The binder covers a surface made of several short helices, the loops between them and a little adjoining strand, where exposed hydrophobic side chains lie among charged ones. The target is an exonuclease domain-containing protein from Pseudomonadota, possibly a single domain of it, and the binder is a helical minibinder of 74 residues. All structures and outcomes here are model predictions, not experimental results.

Target sequence: MRLTRPSNRSTPPFIDVEASGLGRGSYPIEVGIILADGSRHCWLIRPAEHWTHWDPTAEAIHGISQARLGALGRLPAEVAALLNRHLAGQTVYSDAWGNDMPWLAKLFDEAGVPQRFRLESVRALLDDVQVAAWHPTKERLAKALCCVRHRASGDAMLLQQTWLEVGYVHSHAA

Starting binder: SLLYRYLKYLIKKAKEKGLKRSGEIEKKLAEKGDYLANEPMYKEKYERFSREYKEAFERKEYKRVIEGIEEILR

The two are predicted to dock like this:
């Protein structure tokens, strides 16, 4: 079996999720996507009333206050619907699948609707050489984009740029 | 990913206090990268870390925090 996926020769869409913190009880607070055409979307999520977890250390990192989520966040049902509208029938990719999958599941459970797209790890897009190059390439590109705000869509864009870079380097260097 | 950034932040705080092992752990974190969140045991390791070492961070006991991070990265 080959490491490359036969059906994935175009630019894939990517997703990134910010959360109230890590671990038990955490929930998504912002989701960002970048589509195959390069368009980006980012939505703050107003926490459901029973979503009570909050980690101040995580807040220091992502910069999103609970007040801002209450004032500007969209309802979970609205964000789930927006994600389905943009991604229905597609596979979207994440480099933190183990965190993003449960956070998305919590979002869609709260919304009461099924997730109509697949979430896969970026590793599914990469051969062994590209897997090894992924993190160093991402870190280099993140430094080059240091002026970009810490928004989930900017992080999703970084994933797409990393995929393009590792594919270009290994395609042309070989 | 939030996990990678979270651990990096804690290591940075330990480095600011001069803890020598911070550099070794930072290198191990970089080797794992964002793939940490894909490992099946990550949730269990973080839950143990959160229970045992979070108060140590709040009290600025960075040696204990680094030990906890080392266990996550093991």
């Amino acid at each position: 079996m080959r490491l490359t996926r036969p059906s994935n020769r175009s630019t894939p869409p990517f997703i990134d999720v910010e959360a109230s913190g890590l671990g038990r009880g955490s929930y998504p607070i912002e989701v960002g996507i970048i589509l195959a055409d390069g368009s980006r979307h980012c939505w703050l999520i107003r926490p459901a009333e029973h979503w009570t977890h909050w980690d101040p250390t995580a807040e220091a990192i992502h910069g999103i206050s609970q007040a801002r989520l209450g004032a500007l966040g969209r309802l979970p049902a609205e964000v789930a619907a927006l994600l389905n509208r943009h991604l229905a029938g597609q596979t979207v990719y994440s480099d933190a699948w183990g965190n993003d999958m449960p956070w998305l599941a919590k979002l869609f459970d709260e919304a009461g609707v099924p997730q109509r797209f697949r979430l896969e790890s970026v590793r599914a897009l990469l051969d062994d050489v590209q897997v090894a190059a992924w993190h160093p390439t991402k870190e280099r590109l993140a430094k080059a984009l240091c002026c970009v705000r810490h928004r989930a869509s900017g992080d999703a864009m970084l994933l797409q740029q990393t995929w393009l870079e590792v594919g270009y380097v290994h395609s042309h260097a070989a | 990913s939030l996990l990678y950034r979270y651990l990096k932040y804690l290591i940075k705080k330990a480095k600011e206090k001069g803890l020598k092992r911070s550099g070794e752990i930072e290198k191990k974190l970089a080797e794992k990268g964002d793939y940490l969140a894909n490992e099946p045991m990550y949730k269990e390791k973080y839950e143990r870390f959160s229970r045992e070492y979070k108060e140590a961070f709040e009290r600025k006991e960075y040696k204990r925090v680094i030990e906890g991070i080392e266990e996550i990265l093991r």

Mutations are always in the binder. Each variant is built on and compared with the baseline, the best design up to that point.

The first variant is N38I+Y42L. N38, in helix 2, hydrogen-bonds to the backbone of target W97 and G98, while Y42, in the following loop, grazes target L22 and N99. The pair is predicted to reduce affinity. I38 rests on target R123 and V131, L42 finds no stable partner, and binder K8 loses its salt bridge to target E139. The lost polar contacts may be the cost, though neither mutation is tested alone.

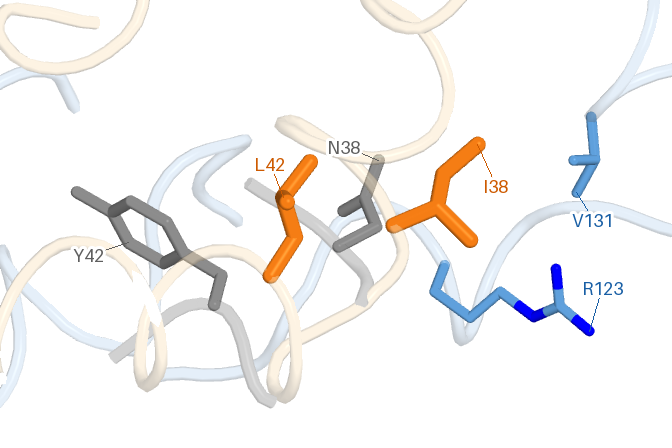
N38I+Y42L near target R123 and V131, with the old binder laid onto the new pose; old side chains are gray, new ones orange and target residues blue. In every panel, a dashed line is a polar contact in that particular model; the text follows the consensus of the predictions, so the two can differ.

R5N+Y6S changes neighbors in helix 1. R5 forms a salt bridge with target E18 and leans on I61. Y6 packs against target L22, D55, T57, A58 and I61 and hydrogen-bonds to D55. Predicted binding is far worse than the baseline's, and the binder cannot be placed reliably. Short polar side chains probably replace neither the charge nor the broad ring.

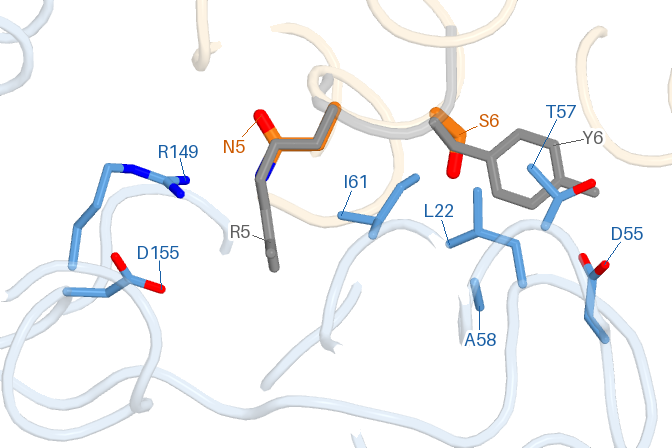
R5N+Y6S with target L22, D55, T57, A58, I61, R149 and D155.

Y6H alone swaps that same tyrosine for a smaller ring. It likely disfavors complex formation. H6 still touches target L22, T57 and I61 but loses A58 and the hydrogen bond to D55, which suggests that the site needs tyrosine's reach and hydroxyl.

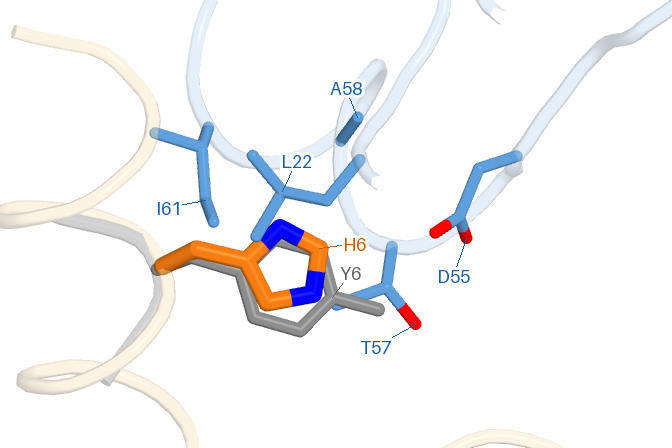
Y6H with target L22, D55, T57, A58 and I61.

R5E+Y6H combines the histidine with a charge reversal at the arginine that pairs with target E18. This sequence is predicted to bind much more loosely, with no dependable pose. Since Y6H alone is milder, R5E appears to add the damage, plausibly by pointing one acid at another.

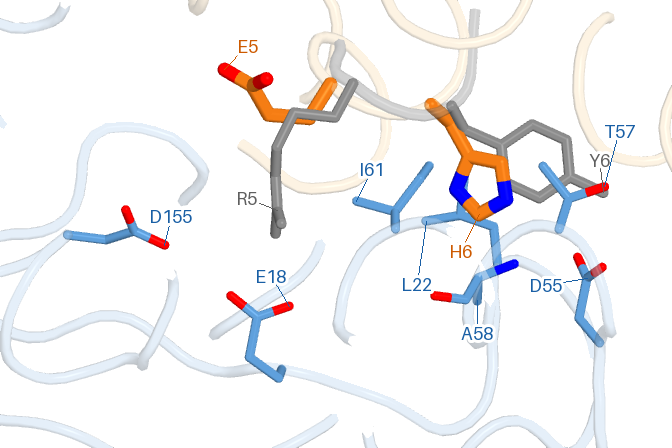
R5E+Y6H with target E18, L22, D55, T57, A58, I61 and D155.

K8R alters the helix 1 lysine that pairs with target E139. Predicted affinity is essentially unchanged, and the baseline stays. R8 makes the same salt bridge, so either basic side chain seems to serve.

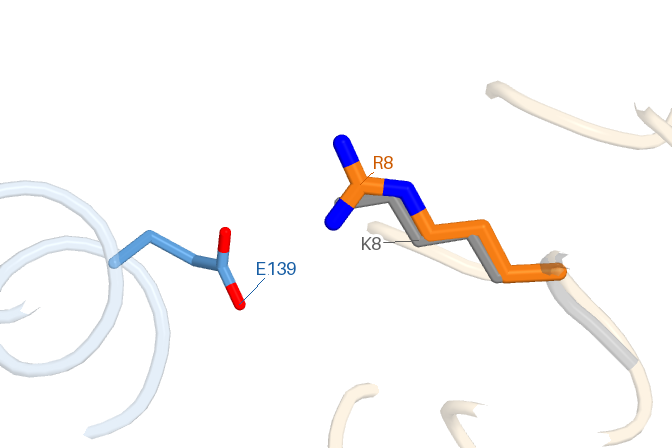
K8R with target E139.

N38K+E47N replaces the asparagine bonded to the backbone of target W97 and G98, along with a helix 3 glutamate that brushes target G23 and R24. The variant is modelled as affinity-reducing. K38 only skims target R123, N47 skims G23, and binder D34 loses its salt bridge to target K138. A lysine beside an arginine may be a poor trade for the hydrogen bonds, but E47N could also contribute.

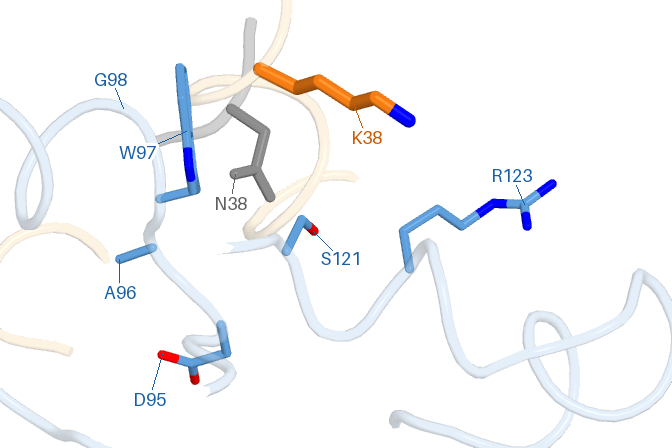
N38K with target D95, A96, W97, G98, S121 and R123.

Y4I+K8Y changes one face of helix 1, where Y4 packs against and hydrogen-bonds to target H135 and K8 pairs with target E139. Computed binding falls below the baseline's. Neither new residue holds a contact, so the helix probably loses its grip on this patch, even though binder A30 and D34 gain hydrogen bonds to target H135.

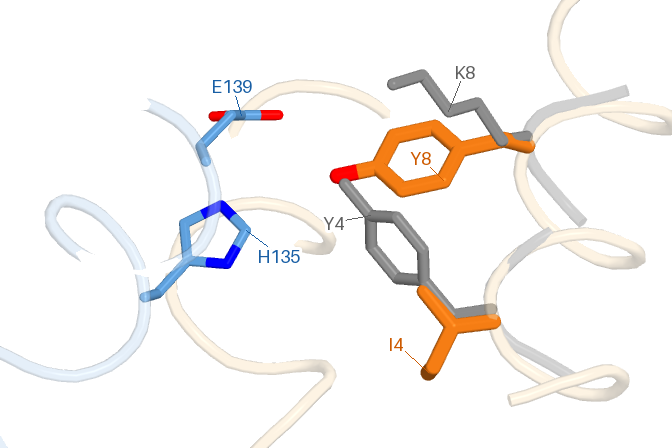
Y4I+K8Y with target H135 and E139.

K12E reverses the charge of a helix 1 residue with no lasting target contact. It likely favors complex formation and becomes the baseline. E12 does not touch the target either, but binder K54 gains a salt bridge to target D55 and binder D34 a hydrogen bond to target H135. The effect seems indirect, perhaps through the binder's own charge balance.

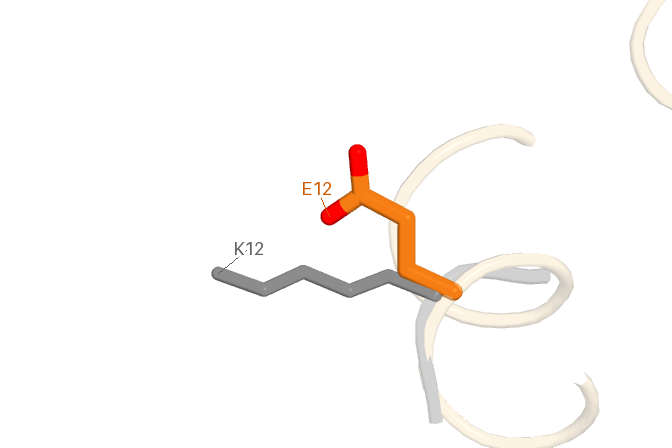
K12E, with no target residue near enough to draw.

Y4R+K28R replaces the tyrosine on target H135 and a helix 2 lysine that has no steady partner. The sequence is predicted to bind far more loosely. R4 keeps the packing and hydrogen bond with target H135 and adds a salt bridge to E139, while R28 stays unengaged. These contacts do not explain the drop.

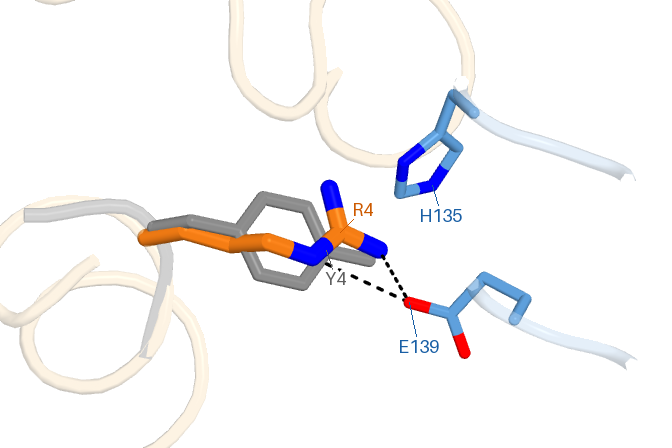
Y4R with target H135 and E139.

A30E+G33R enlarges two small helix 2 residues that lightly touch target H135. Predicted affinity is sharply reduced, and no convincing pose emerges. Long charged side chains may not fit where this helix passes the target, though either one could be responsible.

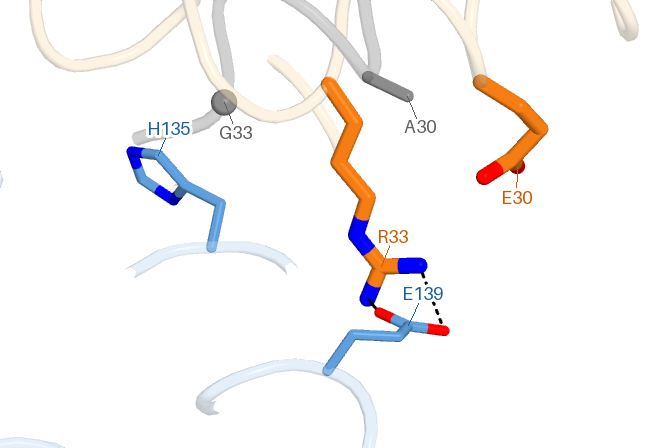
A30E+G33R with target H135 and E139.

Y4T+Y35S removes two rings: Y4 from target H135, and Y35, in helix 2, from target R123, V131 and W134. The change is predicted to be affinity-neutral and is not kept. T4 loses contact, S35 hydrogen-bonds to target H135, and binder S1, L2 and Y9 pick up target D16, I61 and A60 respectively. Neither ring looks essential, possibly because these gains compensate.

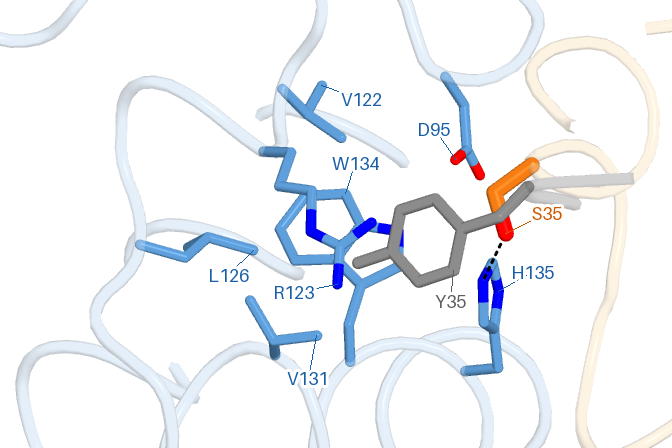
Y35S with target D95, V122, R123, L126, V131, W134 and H135.

E26L+N38V changes helix 2. E26 has no regular target contact, while N38 now packs against target W97 and hydrogen-bonds to S121 and the backbone of W97 and G98. Predicted binding is better than the baseline's, and both mutations are carried forward. The pose shifts: V38 sits on target G98, L26 stays free, and binder K28 and K32 hydrogen-bond to target T57 and the L22 backbone respectively. Binder D34 also leaves target D95, easing a likely repulsion. The gain may come from this repositioning, which cannot be assigned to either mutation.

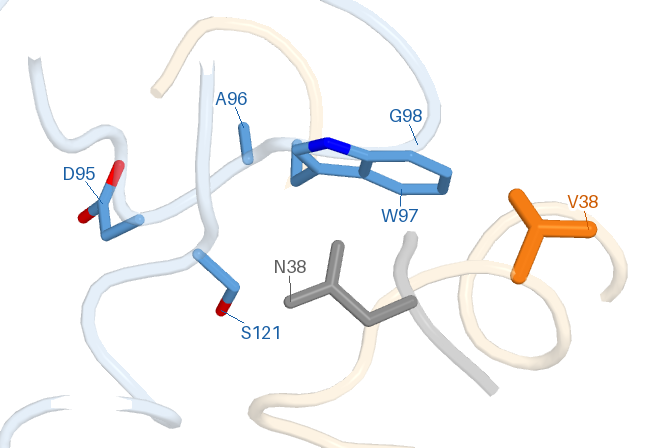
N38V with target D95, A96, W97, G98 and S121.

R5L+V38L replaces the arginine on target E18 and I61 and the valine on target G98. The pair likely disfavors complex formation strongly, leaving the pose uncertain. Leucine cannot make the salt bridge, which fits the other losses of R5, although the larger residue at 38 may also matter.

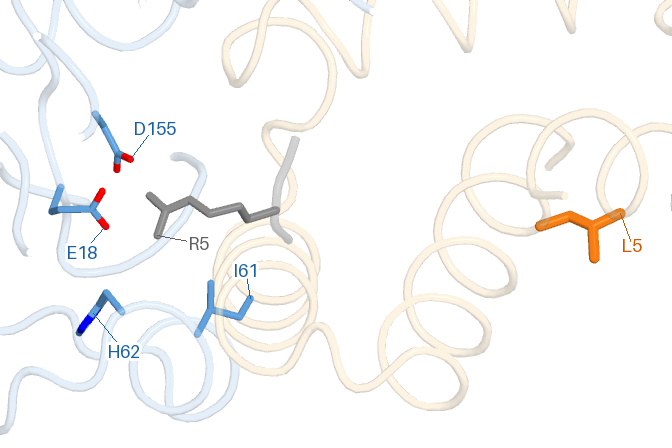
R5L, with the variant laid onto the earlier design's pose, near target E18, I61, H62 and D155.

Y4R+G33A is made in the shifted pose, where Y4 packs on target H135 and hydrogen-bonds to E139, and G33 has no stable contact. The sequence is predicted to bind more tightly and becomes the baseline. R4 stays on target H135, and both R4 and binder K8 form salt bridges with target E139. A33 touches nothing steadily but may stabilize helix 2. R4 made similar contacts in the much poorer Y4R+K28R, so its value probably depends on the pose or the accompanying mutation.

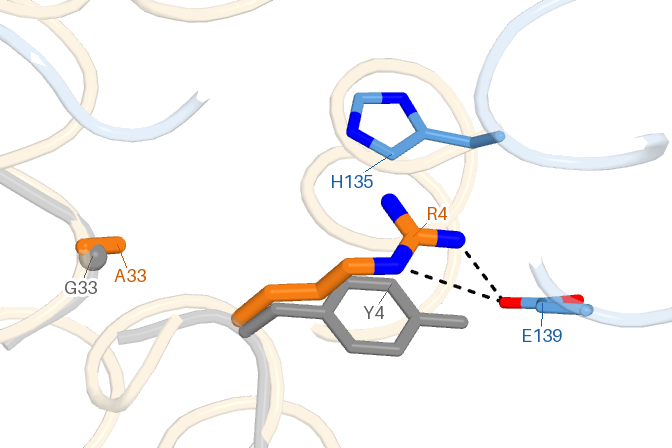
Y4R+G33A with target H135 and E139.

E44L changes a helix 3 glutamate with no persistent target contact. Predicted affinity is about the same, so the baseline stands. L44 is equally unengaged, which probably accounts for the tolerance.

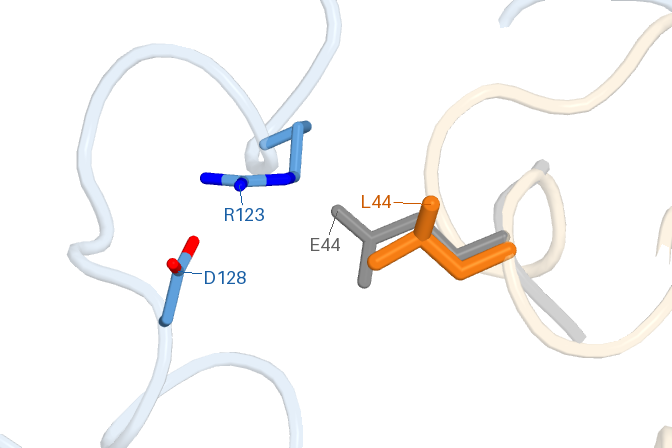
E44L with target R123 and D128.

Y6Q+Y35W replaces the tyrosine spanning target L22, D55, T57, A58 and I61, and the one that now lies on target G23. The variant is predicted to reduce affinity. W35 keeps G23, but Q6 loses D55 and T57, and binder K28 and K32 lose their hydrogen bonds to target T57 and L22. The parallel with Y6H points to position 6, although Y35W is not tested separately.

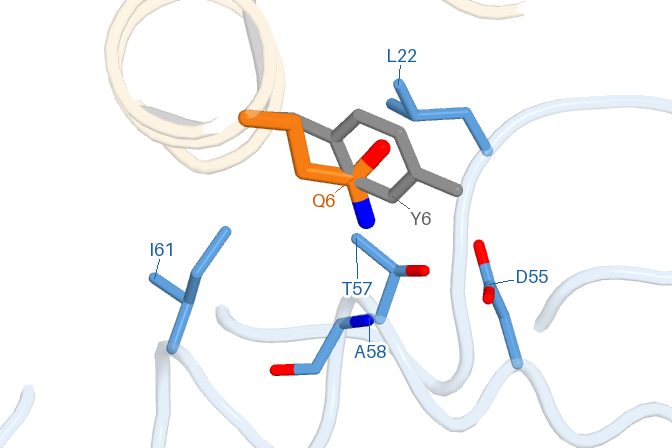
Y6Q with target L22, D55, T57, A58 and I61.

The best design is Y4R+K12E+E26L+G33A+N38V. It has a confidently modelled interface and is predicted to bind far better than the starting binder.

Final binder: SLLRRYLKYLIEKAKEKGLKRSGEILKKLAEKADYLAVEPMYKEKYERFSREYKEAFERKEYKRVIEGIEEILR

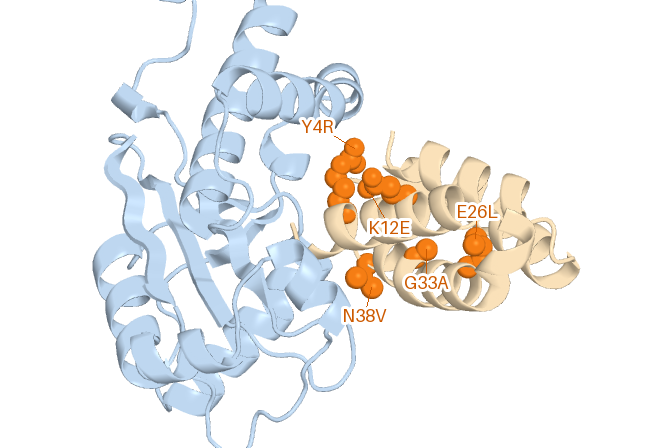
The whole final complex, with the target pale blue, the binder pale orange and side chains that differ from the start as orange spheres.

The predictions favor an interface anchored by binder helix 1: arginine at 5 against target E18, tyrosine at 6 reaching from target L22 and I61 to D55, and leucines at 2 and 3 on target L22. Basic residues at 4 and 8 suit target E139 in the final pose. The best design also has glutamate at 12, small residues at 30 and 33, and valine at 38 alongside leucine at 26. Its loop after helix 2, unmutated but newly engaged, sets E39 against the backbone of target W97 to N99, P40 on target W97, M41 among target V122, L126 and W134, and Y42 on target H135. Positions 35 and 44 appear more permissive. The predictions argue against removing the positive charge at 5, shrinking Y6, stripping the contacts of 4 and 8 together, or placing long charged side chains at both 30 and 33.